# Shaping an antibody Fv against a SnoaL-like protein

The target is a SnoaL-like protein from Marinicella.

Target sequence: MNNDPLKITELYFNLSNQANLNAIELLFHPEATYSSAHTGLYYGIDDIMAMMKKFFDQFSSIHWQINAMKATDQHITETEFTCLTTDHSGVVVERSGVERLVVVDALIRHVEVR

Starting Fv, numbered sequentially along its heavy (H:) and light (L:) chains: VH: QVQLQESGPGLVKPSETLSLTCTVSGGSISDRRRSWGWIRQPPGKGLEWIGSILRGKLIDYNPSLKSRVTISVDTSKNQFSLKMNSMTAADTAVYYCARGEILGISAPTGHPNIYFEYWGQGTLVTVSS VL: QSALTQPPSVSGAPGQRVAISCTGSSANIGADNDVHWYQQLPRTAPKLLIYGNDERPSGVPDRFSGSQSGTSASLVITGLQPEDEADYFCQSTDDILGATVFGTGTKVTVL

Folding the sequences together gives this model.
Amino acid sequence: MNNDPLKITELYFNLSNQANLNAIELLFHPEATYSSAHTGLYYGIDDIMAMMKKFFDQFSSIHWQINAMKATDQHITETEFTCLTTDHSGVVVERSGVERLVVVDALIRHVEVR
Amino acid sequence: QVQLQESGPGLVKPSETLSLTCTVSGGSISDRRRSWGWIRQPPGKGLEWIGSILRGKLIDYNPSLKSRVTISVDTSKNQFSLKMNSMTAADTAVYYCARGEILGISAPTGHPNIYFEYWGQGTLVTVSS
Amino acid sequence: QSALTQPPSVSGAPGQRVAISCTGSSANIGADNDVHWYQQLPRTAPKLLIYGNDERPSGVPDRFSGSQSGTSASLVITGLQPEDEADYFCQSTDDILGATVFGTGTKVTVL
């Protein structure tokens, strides 16, 4: 098993591109937190997964393109991404952002996305 | 110290449903840090994974068995259970429950890599008329 | 048809070294999916012997060791003892099957 925060972050985005919410849930510490500038604050894995399911259900397809990814600290990664979404009406939206993950003992403890 | 004990009938008629229960002591079935599995072994043969409860909540099944297997949790009794429909002679096996740990998650598929450190003693289930 | 293949048997005299191979593919061991090993004494439940390719749980003697290379893994027993006579199974994840898979099993005989 690899405890490298960069490898955990790469896995997180790969699973997100698969919409594999069950596997994503396994990456989070049960008491993890999630902060989104657009959707708010979520406390604990159950709230986080409910938010993710609602988000993914809006779209017929979602793709995160990784433009850059780096470790900014021993436990913190920063990812610059472009996200392409297609809703159920076929409308395509492109959005860029930055996502930070705090990873401790191979588990995600916090996600910040803006 | 965690201990696991399988219980259920030792004899099942063909086409009927197997129902087994694993009682856990020395730990909680709802502990989100632990995973739990069902594994079987036909007499004189190898081990086959049936399915797992992942971190106290998510249920994962062997795709070759998924159409006839249901795994469930009863947190009030600290138990988890296996039901397997449409039993045949090929399903005669020792059935084990086990506690596992997720070591990693496969990047291509998201399937967990689990090792099983604590096992029940196993229960022989014979499918015979 | 098994995703992980082991020799059916190996043997050695007391004190000798035996090695048990676990041959997989790019879908399992070759996909960087770690290998675990179990010892099963007659009429008993399997016992975890090695996890994560090469880690020993507490209480497992250091004469048992594991390794992985490419699409295969190996369990080595040094200083073979009569009580090591058992069946040994490897285990990993298969990405194509989407399943936890066990090897075909190896009977170790102590001469």

All structures and outcomes here are computed predictions, and none has been checked by experiment.

## CDR-H1 and the acidic patch

We begin with H:R32L, which is predicted to weaken binding. In the parent, our best design so far, this arginine forms salt bridges with target E25 and D46 and rests against P30. Leucine keeps only the P30 contact. H:R55 gains a hydrogen bond to the backbone of target F28, but that apparently cannot replace the charge pairing.

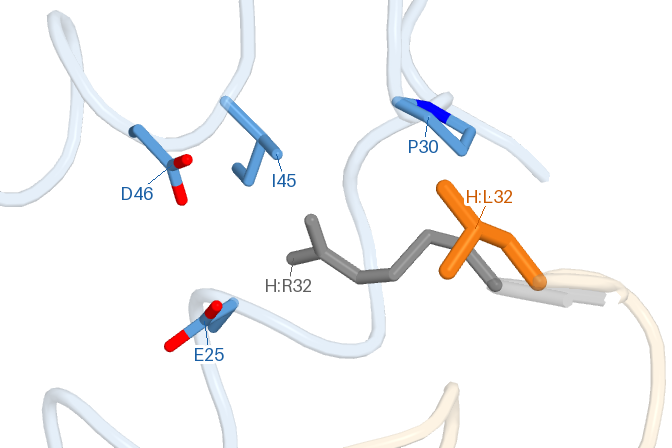
H:R32L beside target E25, P30, I45 and D46, with the old side chain in gray, the new one in orange and target residues in blue. Throughout, dashed lines are the polar contacts of just the one model drawn; the text goes by what most predictions agree on, which may be fewer bonds.

## CDR-H3 and CDR-H2 along the helices

Next comes H:T109L/G110W, inferior by the score. Tryptophan packs against target A23 and L26, where glycine hardly reached the surface. However, position 109 loses its backbone hydrogen bond to N20, and H:P112 comes away from L26. The added bulk may unsettle the loop, though we cannot separate the two mutations.

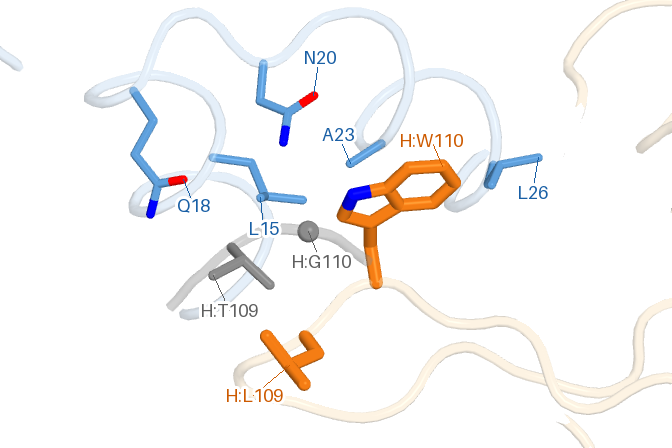
H:T109L/G110W with target L15, Q18, N20, A23 and L26.

H:K57M/A107V brings a large predicted loss. In the parent, the CDR-H2 lysine pairs with target E25 and D46, and the alanine's backbone hydrogen-bonds to N14. The variant cannot be placed on the target with confidence, so we have no new contacts to read. Losing a polar partner for E25 or crowding the loop could each contribute.

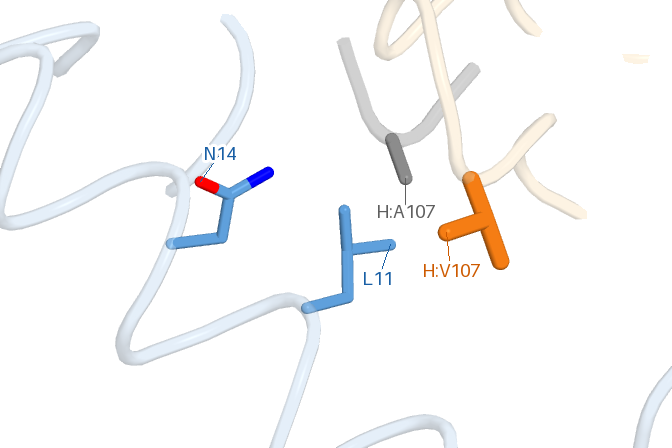
The H:A107V mutation near target L11 and N14.

With H:G110P, the score is essentially unchanged. Proline settles against target L15 and A23, H:A107 picks up L11, and H:R55 bonds to the F28 backbone. Meanwhile, H:K57 loses its salt bridge to D46. These changes may cancel, and we keep the parent.

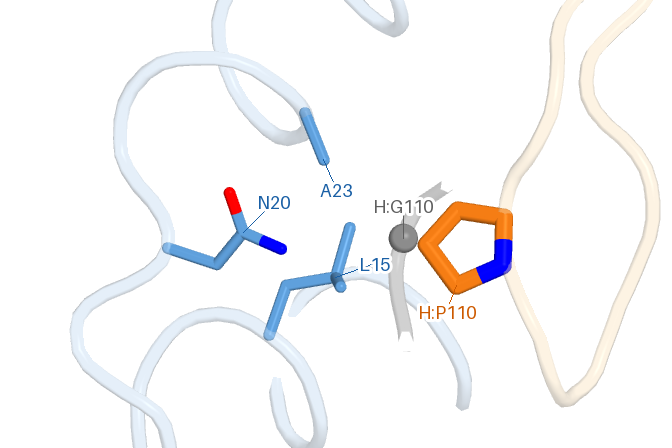
H:G110P with target L15, N20 and A23.

H:I105R is predicted to destabilize the complex severely. The parent's isoleucine lies against target L11, L26 and L27, and with arginine no reliable binding arrangement emerges. The likely reason is that a cluster of leucines offers nothing to compensate a buried charge.

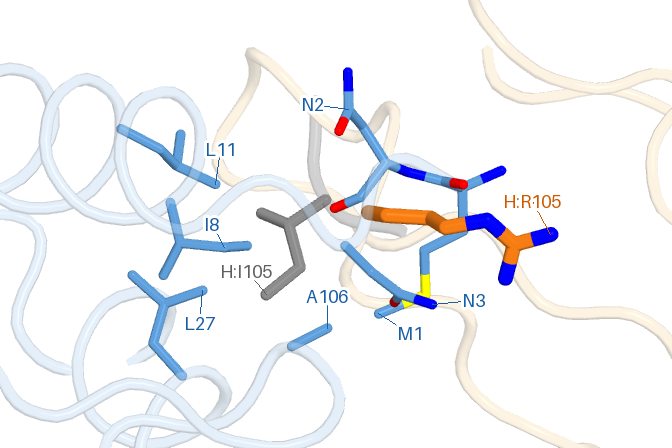
The H:I105R variant laid onto the parent's pose, with target M1, N2, N3, I8, L11, L27 and A106.

At the same position, H:I105W is predicted to weaken binding. Tryptophan keeps the leucine contacts and reaches target I8, but the Fv shifts. H:R32 now touches I45, and L:D32 meets M1 and forms a salt bridge with K7. In exchange, H:K57 loses D46, H:L58 loses E25 and H:P112 loses L26. The ring seems too large to fit without disturbing the rest of the interface.

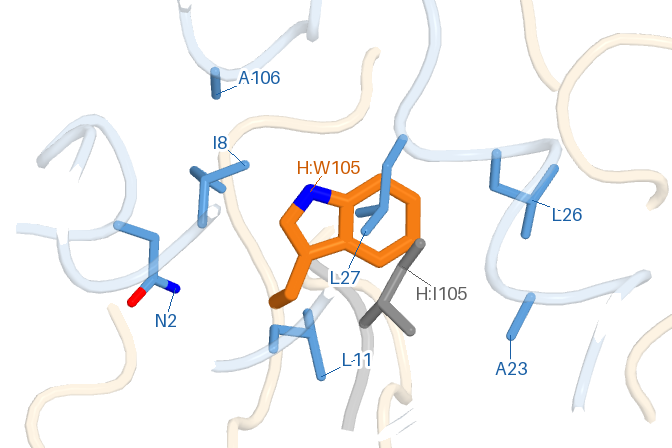
H:I105W with target N2, I8, L11, A23, L26, L27 and A106.

Back in CDR-H2, H:L58Y gives a predicted loss. Leucine packs against target N22, E25 and L26. Tyrosine keeps N22 and E25 and hydrogen-bonds to the latter, while L:D32 gains a salt bridge to K7. Yet both position 58 and H:P112 let go of L26, which suggests that the new polar contacts are a poor trade for that packing.

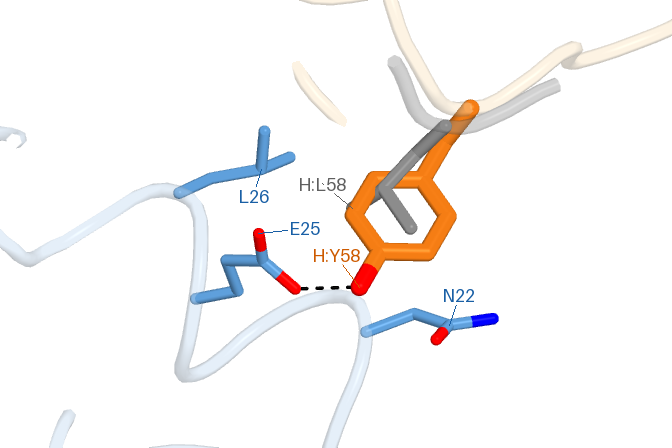
H:L58Y with target N22, E25 and L26.

## Around the target's P30 loop

H:R33L/T109N is superior by the score. The CDR-H1 arginine had no stable contact with the target, whereas leucine lies against P30, a natural nonpolar partner. In CDR-H3, position 109 loses its backbone bond to N20 in this model. The new packing is a plausible source of the gain, but neither mutation is tested alone. We carry both forward as the new parent.

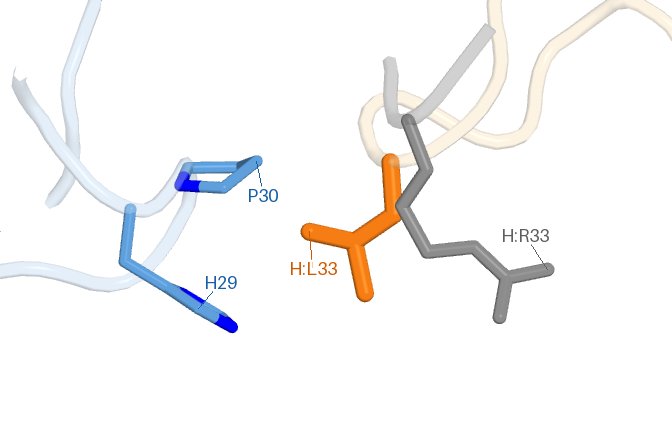
The H:R33L mutation beside target H29 and P30.

## Facing E25 and the leucine patch

On this parent, H:K57W is predicted to destabilize the complex. Lysine's salt bridges to target E25 and D46 give way to simple packing against E25. The large ring presumably covers the carboxylate without satisfying it.

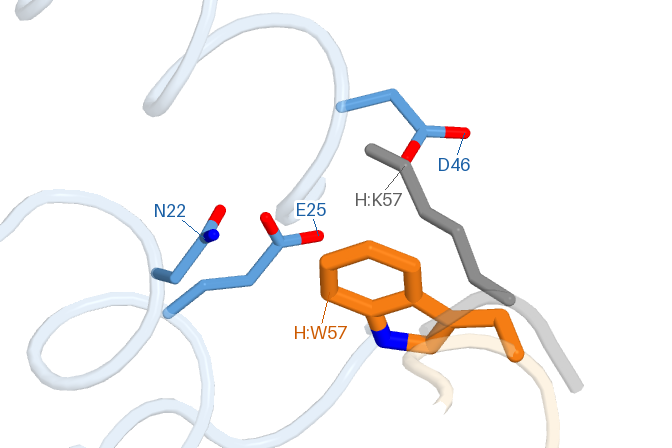
H:K57W with target N22, E25 and D46.

H:I105V leaves predicted binding about level. In this parent's model, isoleucine packs only against target L26, while valine touches L26 and L27. A slightly smaller branched side chain seems to serve equally well, and the isoleucine stays.

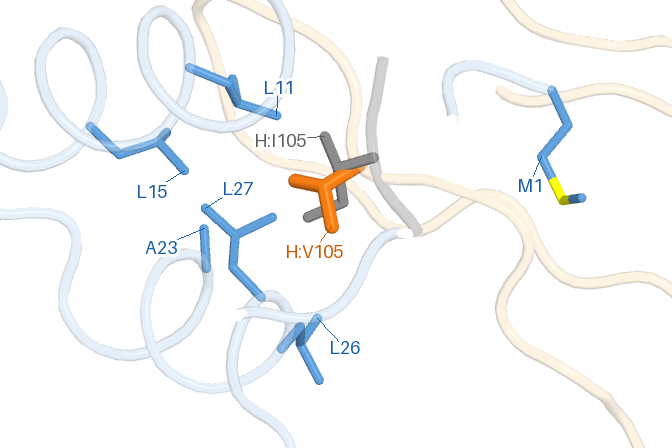
H:I105V with target M1, L11, L15, A23, L26 and L27.

H:K57H is predicted to strengthen binding. The salt bridges to target E25 and D46 disappear, as they did with tryptophan, but histidine both packs against E25 and hydrogen-bonds to it. We can infer that this position needs a well-placed polar partner for E25 more than it needs a full charge. The histidine joins the parent.

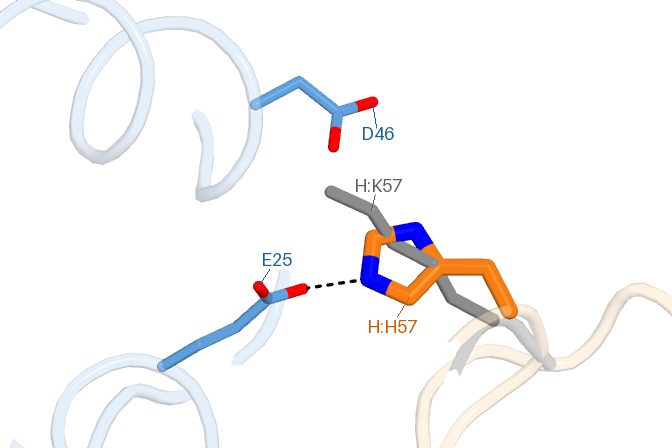
H:K57H with target E25 and D46.

## CDR-H1, CDR-H2 and the front of CDR-H3

H:R32N/G104L is far inferior by the score. Asparagine retains target P30 but gives up the salt bridges to E25 and D46. Leucine packs against I8 and L27, where glycine only grazed M1, and H:R55 bonds to the F28 backbone. The lost charge pairing echoes H:R32L and is a likely cause, although replacing a flexible glycine may cost something too.

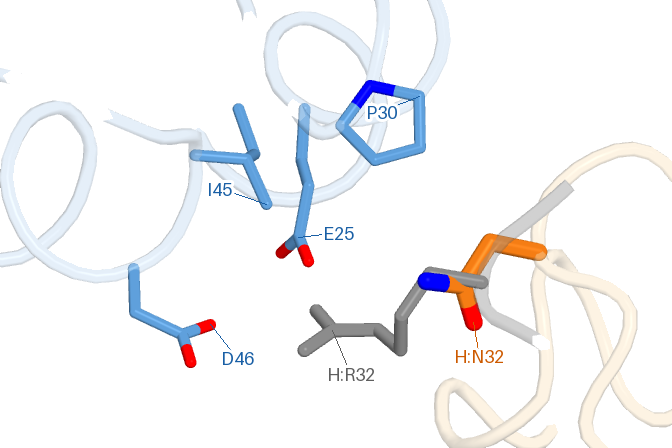
The H:R32N mutation with target E25, P30, I45 and D46.

H:L58I makes no appreciable difference to the prediction. In the current parent, leucine contacts target N22 and E25, and isoleucine keeps both while adding L26. The two isomers appear interchangeable here, so we retain leucine.

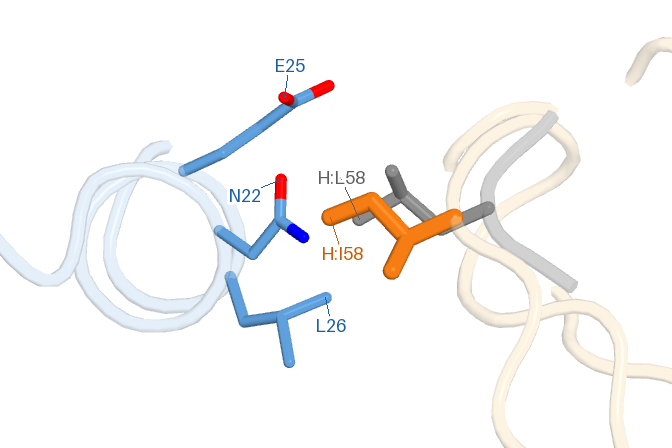
H:L58I with target N22, E25 and L26.

For H:L33D/S106I, the predicted loss is large. Aspartate abandons target P30, and neighboring H:R32 loses its own contact with that proline. At 106, where serine only brushed M1, isoleucine moves onto L11, L26 and L27, while H:I105 loses L26. The new isoleucine may simply displace its neighbor, and aspartate brings negative charge toward an acidic region. Either could be responsible.

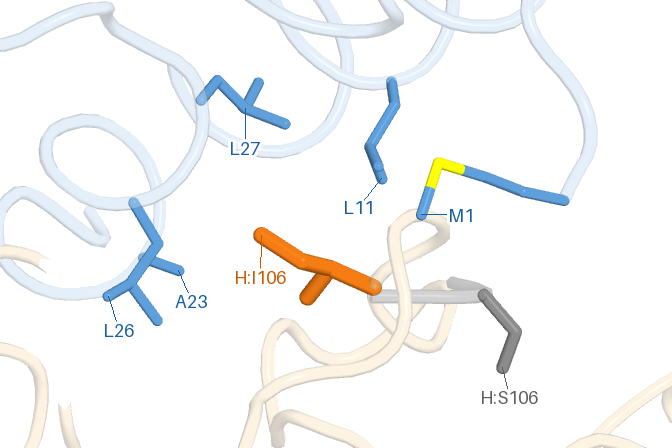
The H:S106I mutation with target M1, L11, A23, L26 and L27.

## The target's N-terminus and the nonpolar contacts

H:L103Y is predicted to stabilize the complex. Leucine at this CDR-H3 position made no lasting contact, but tyrosine packs against target M1. The longer aromatic side chain probably extends the interface by giving methionine a flat surface to lie on. This variant becomes the parent.

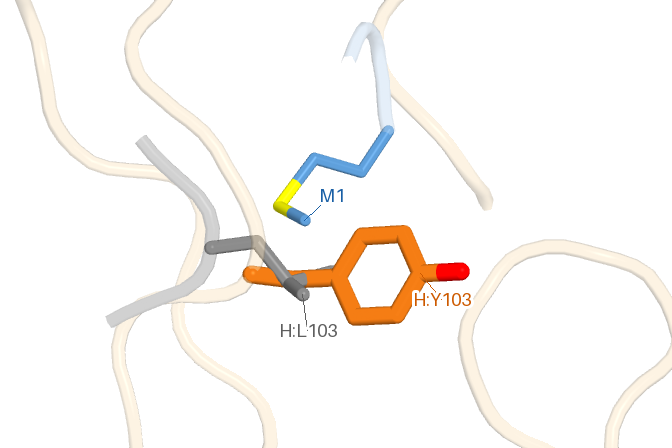
H:L103Y beside target M1.

H:L33A/I105L comes out inferior by the score. Alanine scarcely reaches target P30, and leucine at 105 keeps L26 and L27 but trades L11 for A23. H:Y103 also loses M1. H:R55 gains P30 and the F28 backbone, and H:L58 regains L26, evidently without making up the difference. We cannot tell which mutation costs more, and neither is kept.

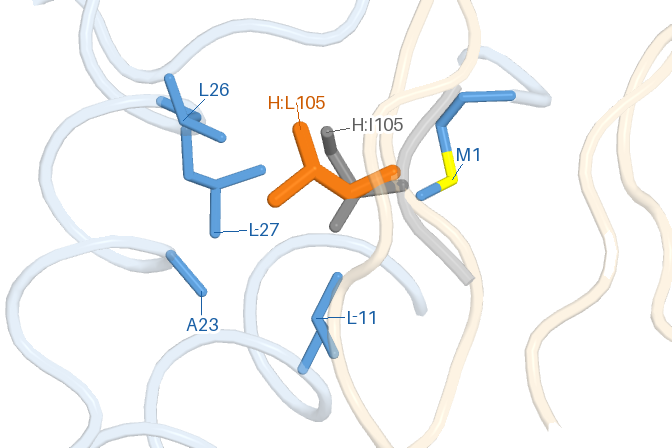
The H:I105L mutation with target M1, L11, A23, L26 and L27.

## The whole interface

The best design overall carries H:R33L/K57H/L103Y/T109N. It is far superior to the start by the score, and its interface is predicted with confidence.

Final Fv: VH: QVQLQESGPGLVKPSETLSLTCTVSGGSISDRLRSWGWIRQPPGKGLEWIGSILRGHLIDYNPSLKSRVTISVDTSKNQFSLKMNSMTAADTAVYYCARGEIYGISAPNGHPNIYFEYWGQGTLVTVSS VL: QSALTQPPSVSGAPGQRVAISCTGSSANIGADNDVHWYQQLPRTAPKLLIYGNDERPSGVPDRFSGSQSGTSASLVITGLQPEDEADYFCQSTDDILGATVFGTGTKVTVL

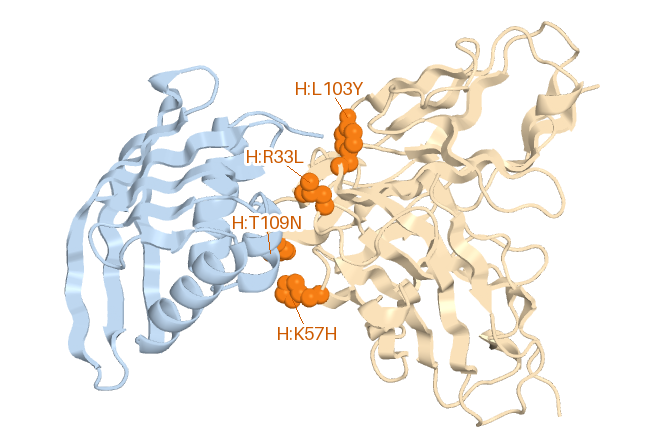
The whole final complex, with the target in pale blue, the binder in pale orange and side chains that differ from the start as orange spheres.

So what does this target want? The predictions favor a nonpolar center built around target L26, which H:L54, H:R55, H:I105 and H:P112 all contact. H:I105 also reaches L11 and L27, and a modest branched side chain suits that position, with valine doing about as well as isoleucine. H:L58, against N22 and E25, likewise accepts leucine or isoleucine.

At the acidic patch, the predictions favor arginine at H:32 to pair with target E25 and D46, and histidine at H:57 to hydrogen-bond to E25. At the edges, they favor tyrosine at H:103 against M1 and leucine at H:33 against P30, though that leucine is only ever changed alongside another mutation.

Backbone hydrogen bonds complete the final model. H:P108 bonds to target N14 and Q18, and H:N109 to N20, a contact absent when that mutation first appeared. H:R55 and L:D34 bond to the backbones of target L26 and M1, respectively.

The predictions disfavor removing the charge at H:32, putting arginine or tryptophan at H:105, and placing tryptophan at H:57 or tyrosine at H:58. Added bulk at H:104, H:106 or H:107 also deserves caution, although the evidence comes only from paired mutations. Across these variants, a new contact often fails to help when it comes at the expense of an existing one.